Point mutations in a minibinder against a probable chorismate pyruvate-lyase

The target was a probable chorismate pyruvate-lyase from Alcaligenaceae.

Target sequence: MIRNHHQSIWTSHPRPAVTSTQKKWLMRPGALTAGLRSFGSLELRVLAEFASGLTPDESTGLLRHVRSPIWVREVAMSINGLDCVVARSVTPLIASHGIWQGIRKLQSRPLADILYQDRSIVRSAFEVCQINRQMPIYATCHRVLKKACSYDKLLARRSVFWRQNTPLLVAECFLPSFWQIAG

Starting sequence of the 63-residue minibinder: MKESILQWLEAGFGSEGRRLFNGIVPYYQKKGKTLTEIGFILEALAQDPELYEKVVEEAEKAQ

A model of the two together, with the target as the first chain:
Amino acid sequence: MIRNHHQSIWTSHPRPAVTSTQKKWLMRPGALTAGLRSFGSLELRVLAEFASGLTPDESTGLLRHVRSPIWVREVAMSINGLDCVVARSVTPLIASHGIWQGIRKLQSRPLADILYQDRSIVRSAFEVCQINRQMPIYATCHRVLKKACSYDKLLARRSVFWRQNTPLLVAECFLPSFWQIAG
Amino acid sequence: MKESILQWLEAGFGSEGRRLFNGIVPYYQKKGKTLTEIGFILEALAQDPELYEKVVEEAEKAQ
């Protein structure tokens, strides 16, 4: 029986069962794309961009009410042709037309291209979890992997970038191929 | 902006979302609100069912 079914599963510390390599990558500072490039040729593709209502899972990170209007961008990052990371970024819809409008103009470029050109942007501490079916990023991962049955152990991290008191929530889920590469 | 507001409303309310969009957005535009201001109003209405119903009724009467 799962006793914590109705609580946020994002925590500030990885569970003791994660490996040293997993902890290293879940807590790695700076742009994830910079670290991924050390393994080979990195490519990004946009999976989806759309407006939607804020889910309960993401409301705790974005600090907005459930169903609030948001802009969503979902990407897959591959290393040498193997899908290794799925990322989902979320910001208030109005912000995507203002202070965070750069997210709408990225196309296939990484978020890092807009995050590290403005020194006023502050990043929150990472939270980590093993994702589950109630989280939006789980569905995104399923679409990339096509065979979701073996992926109950997917590890993710998230943080919030603040620009003029306006949040951009970014979650990154490491796919099984990544761990084969990173060891 | 208008397309994103409609997409958000349809995600939350299905086919009713398009009816809300067609009623509420022009109603507030006629009152001089920008699309940004209308977005904030809609966000607030999503959190208050009684106010939501009153605004929908007023918007429909103004048509």

The site on the target comprised strand residues Phe50 to Gly53, Arg67 to Pro69 and Trp71, loop residues His65 and Val66, and helical residues Leu93, Ile94, His97 and Arg104. Structures and outcomes alike were computed rather than measured, so every statement about binding is a prediction. Each design carried one mutation of the parent, meaning the best design up to that point.

1. The predicted affinity class for Q7W, in the binder's first helix, was compromised. Neither the glutamine nor the tryptophan version could be placed reliably on the target, so contacts offered no explanation. The starting design remained the parent.

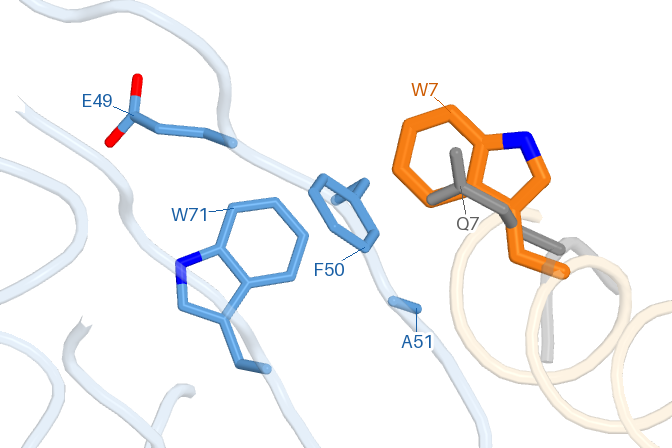
Q7W, with the old side chain in gray, the new one in orange, and target Glu49, Phe50, Ala51 and Trp71 in blue. The close-ups each come from a single predicted structure, whose polar contacts are dashed; the text follows the consensus of the predictions, so the two can differ.

2. Modelled affinity after M1H, at the binder's N-terminus, stood below that of the parent. The binding mode was still uncertain, leaving the cost of histidine unexplained, and Met1 was kept.

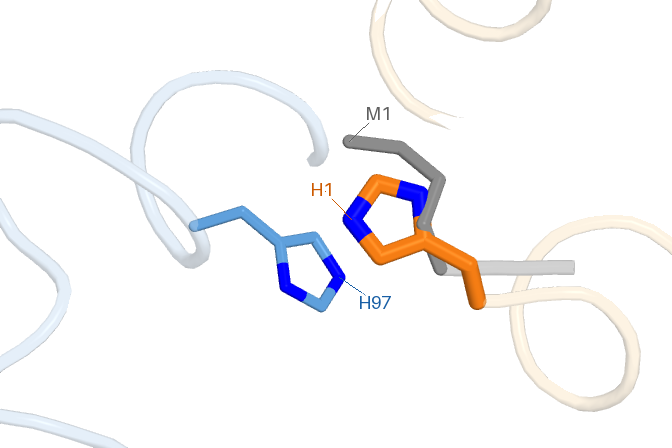
M1H, shown with target His97.

3. As far as predicted binding went, M1T was detrimental. A small polar residue at the terminus gave no trustworthy arrangement of the complex either, and the mutation was dropped.

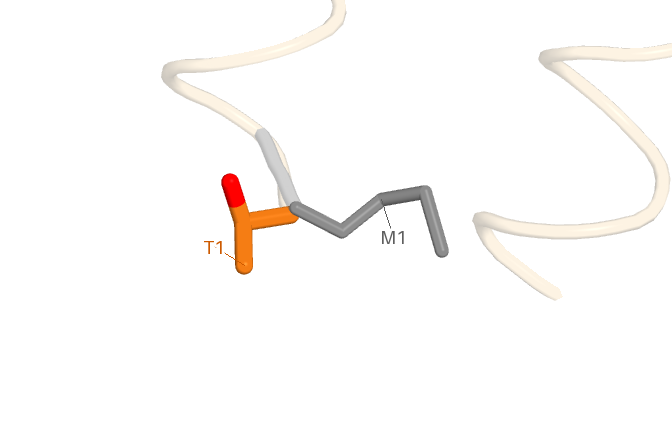
M1T, with the old binder laid onto the new pose and no target residue near enough to draw.

4. Following S4D, in the first helix, the complex showed improved predicted binding. The binder now took up a defined position, with Asp4 lying against target Trp71 and Leu93, hydrogen bonding to His97 and forming a salt bridge with Arg104. A carboxylate can accept hydrogen bonds while pairing with a positive charge, which probably anchored the helix here. This design became the parent.

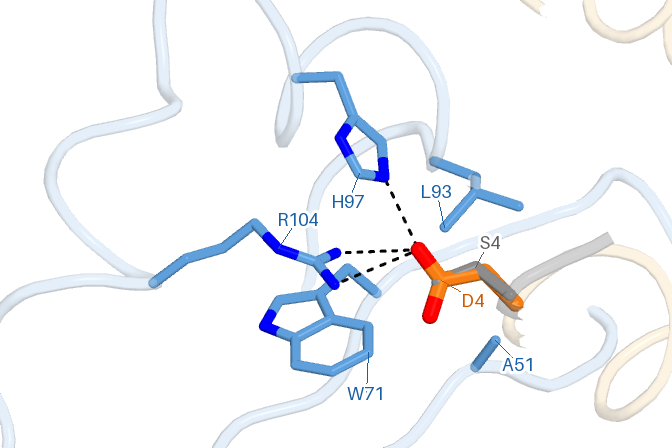
S4D, shown with target Ala51, Trp71, Leu93, His97 and Arg104.

5. With A46V in the binder's third helix, the complex was expected to form more readily. Neither alanine nor valine touched the target consistently, although binder Glu43 gained a hydrogen bond to target Ser68. The benefit may therefore have been indirect, through the seating of the helix. The mutation was carried forward.

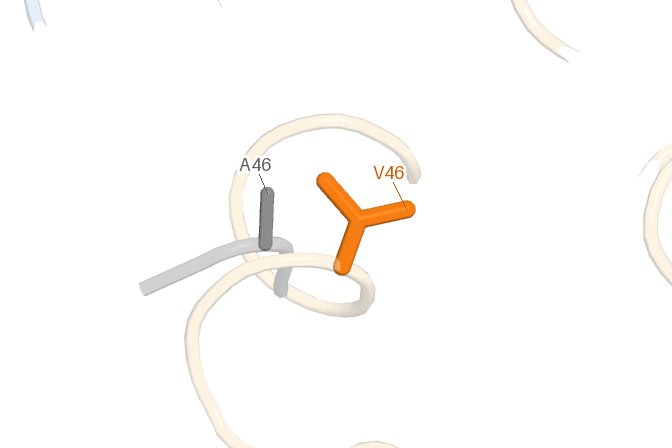
A46V, with the old binder laid onto the new pose and no target residue within drawing range.

6. The computed affinity class for D4Y was severely compromised. Asp4 had rested against target Ala51, Trp71 and Leu93 while bonding to His97 and Arg104, whereas the tyrosine design could not be positioned with confidence. Loss of the charge, perhaps aggravated by the bulky ring, was the likely cause. Asp4 stayed.

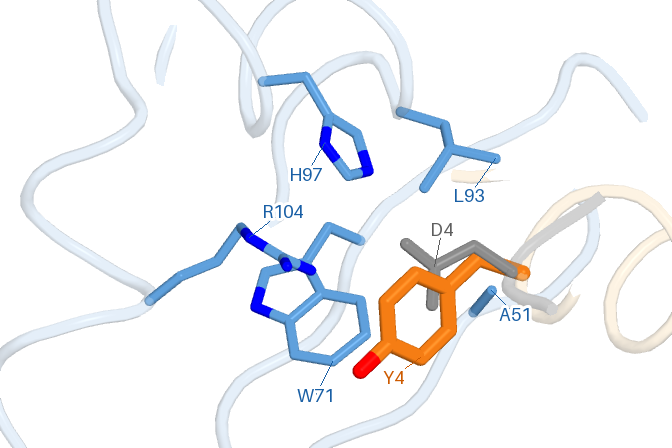
D4Y, shown with target Ala51, Trp71, Leu93, His97 and Arg104.

7. Predicted affinity after E43V, in the third helix, stood far below that of the parent. Valine preserved the contact with target Pro69 but could not make the glutamate's hydrogen bond to Ser68. Nonpolar contact alone apparently did not replace what the acidic group supplied, and Glu43 was retained.

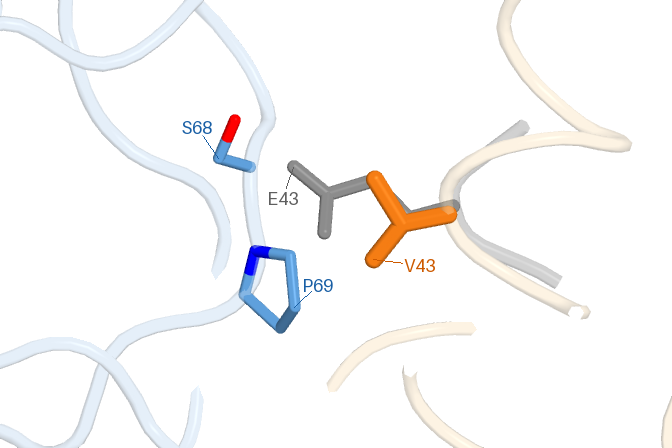
E43V, shown with target Ser68 and Pro69.

8. For modelled binding to the target, G39L in the third helix was beneficial. Glycine had made no lasting contact, whereas leucine reached target Pro69 and Leu93, plausibly burying their nonpolar surfaces. Leucine also favors a helix more than glycine does. Elsewhere, binder Ala11 met target Ser52, and binder Phe40 lost contact with target Ile94. This design became the parent.

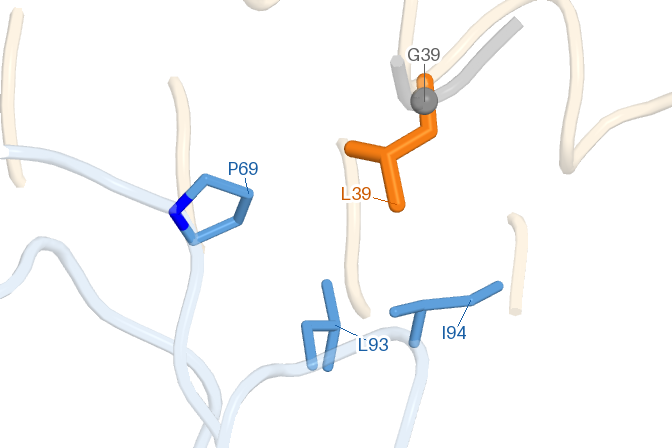
G39L, shown with target Pro69, Leu93 and Ile94.

9. Following D4P, the complex showed greatly impaired predicted binding. Proline still touched target Trp71 and Leu93, but the Ala51 contact and the bonds to His97 and Arg104 were gone. Binder Met1 also left target His97, while binder Phe40 regained target Ile94. The result suggested that nonpolar packing could not stand in for the carboxylate, and the mutation was discarded.

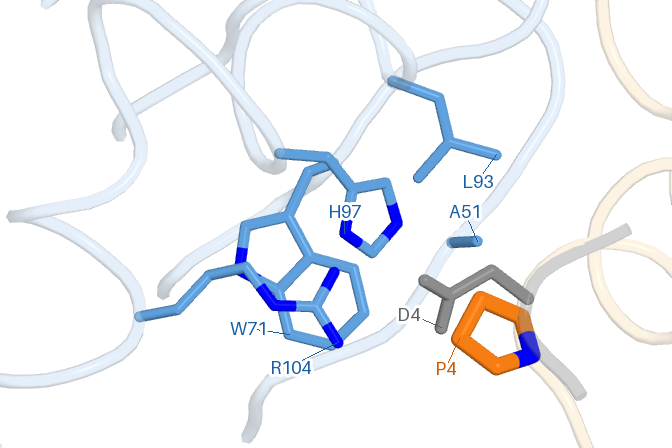
D4P, shown with target Ala51, Trp71, Leu93, His97 and Arg104.

10. With W8V in the first helix, the complex was expected to form far less readily. Tryptophan had lain against target Ser52 and Pro69 and hydrogen bonded to the backbone of Arg67. Valine kept that packing and added Ala51, but its side chain has no hydrogen bond donor. Binder Asp4 also lost target Trp71, while binder Phe40 and Val46 gained target Ile94 and Arg67, respectively. Both the size of the indole and its NH group probably mattered, and Trp8 was kept.

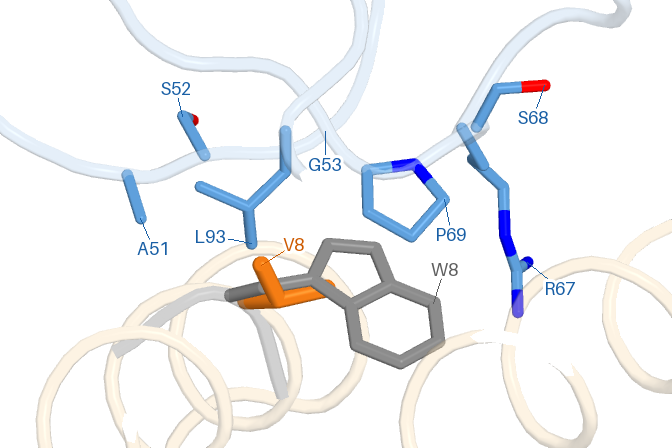
W8V, shown with target residues including Ala51, Ser52, Arg67 and Pro69.

11. The predicted affinity class for Q29M, in the second helix, was essentially unaltered. Neither side chain engaged the target steadily, consistent with a position outside the interface. The parent did not change.

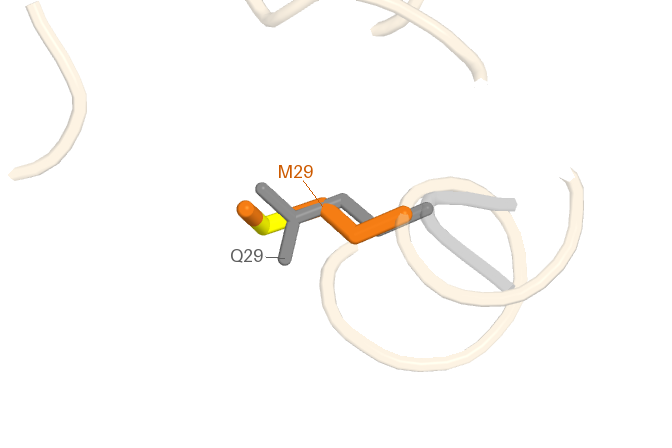
Q29M, with no target residue close enough to draw.

12. Computed affinity after D4S stood below that of the parent. Serine touched only target Leu93, giving up Ala51, Trp71 and the bonds to His97 and Arg104. A short, neutral hydroxyl thus seemed an inadequate substitute for the charged group, and Asp4 remained.

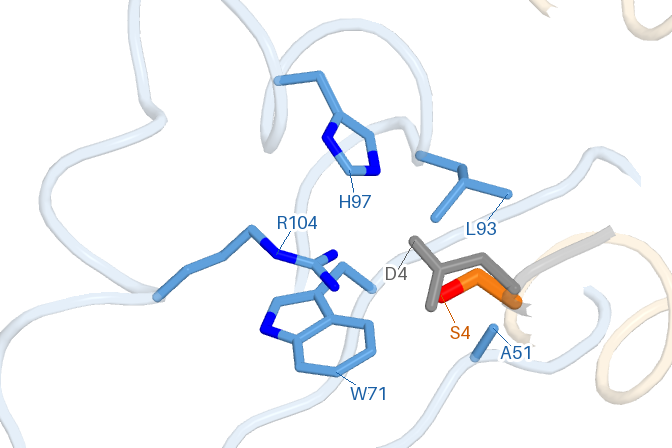
D4S, shown with target Ala51, Trp71, Leu93, His97 and Arg104.

13. As far as predicted binding went, Q7A was roughly neutral. Glutamine had contacted target Phe50 and Ala51 and hydrogen bonded to the Ala51 backbone, whereas alanine only grazed Ala51. That bond may have offered little advantage over bonding to water, or alanine's helical preference may have offset its loss. The mutation was not carried forward.

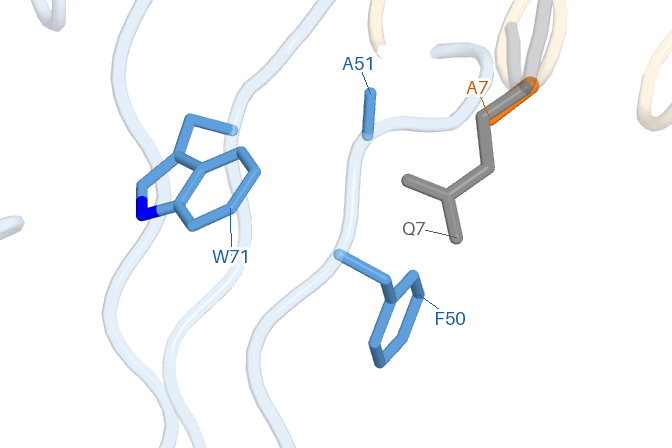
Q7A, shown with target Phe50, Ala51 and Trp71.

14. Following E43K, the modelled complex showed impaired binding. Both side chains lay against target Pro69, and in this parent Glu43 no longer bonded to target Ser68, so the contacts did not explain the difference. A preference for negative charge, perhaps owing to nearby target Arg67, would fit both the lysine and valine results. Glu43 was kept.

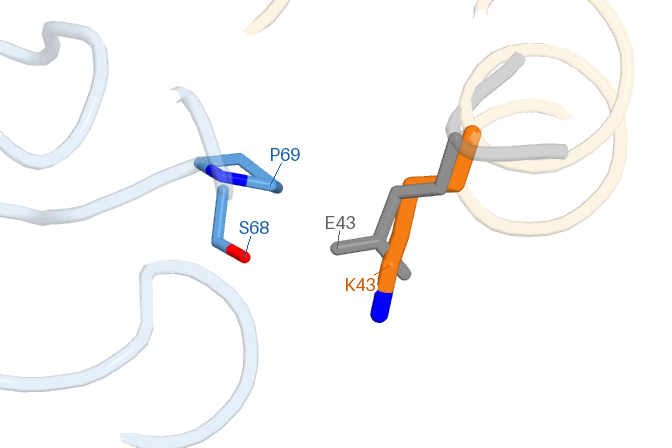
E43K, shown with target Ser68 and Pro69.

15. With G12V in the first helix, the complex was predicted to form more readily. Glycine had scarcely reached target Arg67, whereas valine settled against it, as did binder Val46. Arginine has a nonpolar stretch beneath its charged tip, which the valines may have helped to cover. This design became the parent.

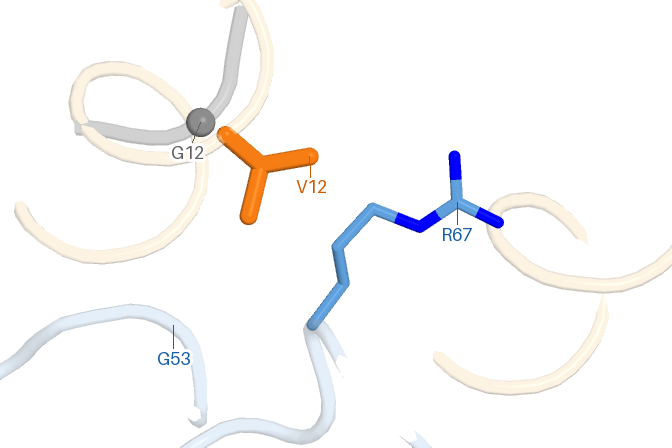
G12V, shown with target Gly53 and Arg67.

16. The computed affinity class for Q47R, in the third helix, was about the same. Arginine maintained the contact with target His65 but lost the glutamine's hydrogen bond to the Val66 backbone, suggesting that this bond contributed little on balance. The parent was retained.

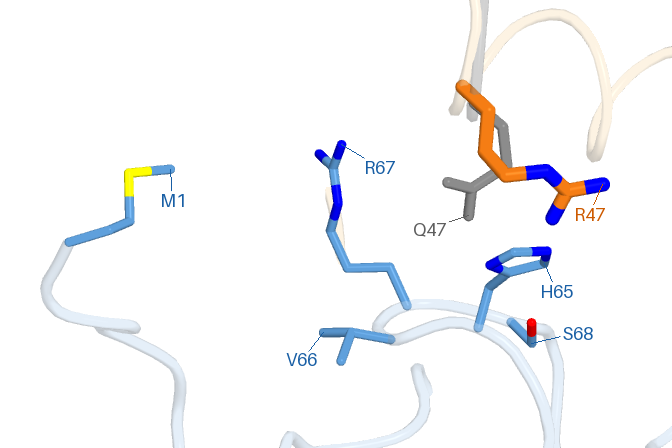
Q47R, shown with target Met1, His65, Val66, Arg67 and Ser68.

The best design overall was design 15, which combined S4D, G12V, G39L and A46V. Its predicted binding was far better than that of the starting design, and its interface was modelled with confidence.

Final sequence: MKEDILQWLEAVFGSEGRRLFNGIVPYYQKKGKTLTEILFILEALVQDPELYEKVVEEAEKAQ

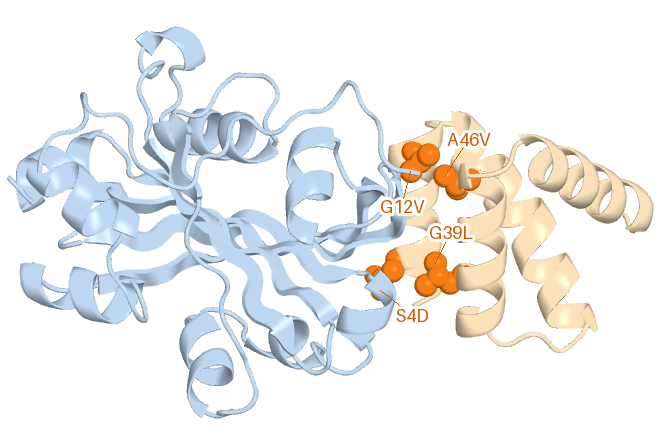
The whole final complex, with the target in pale blue, the binder in pale orange and the side chains that differ from the start as orange spheres.

Taken together, the predictions favored a binder that presented its first and third helices to the target. The clearest preferences were for aspartate at binder position 4, paired with target His97 and Arg104, for tryptophan at position 8, covering target Ser52 and Pro69 and bonding to the Arg67 backbone, and for glutamate at position 43, beside target Pro69. Around these, the predictions favored larger aliphatic side chains over glycine or alanine: leucine at position 39 against target Pro69, Leu93 and Ile94, and valines at positions 12 and 46 against target Arg67.

Binder positions 7, 29 and 47 tolerated alanine, methionine and arginine, respectively, without predicted gain. The changes most strongly disfavored were tyrosine or proline at position 4 and valine at position 8 or 43. The predictions also argued against serine at position 4 and lysine at position 43 and, in the poorly positioned starting design, against tryptophan at position 7 and histidine or threonine in place of Met1.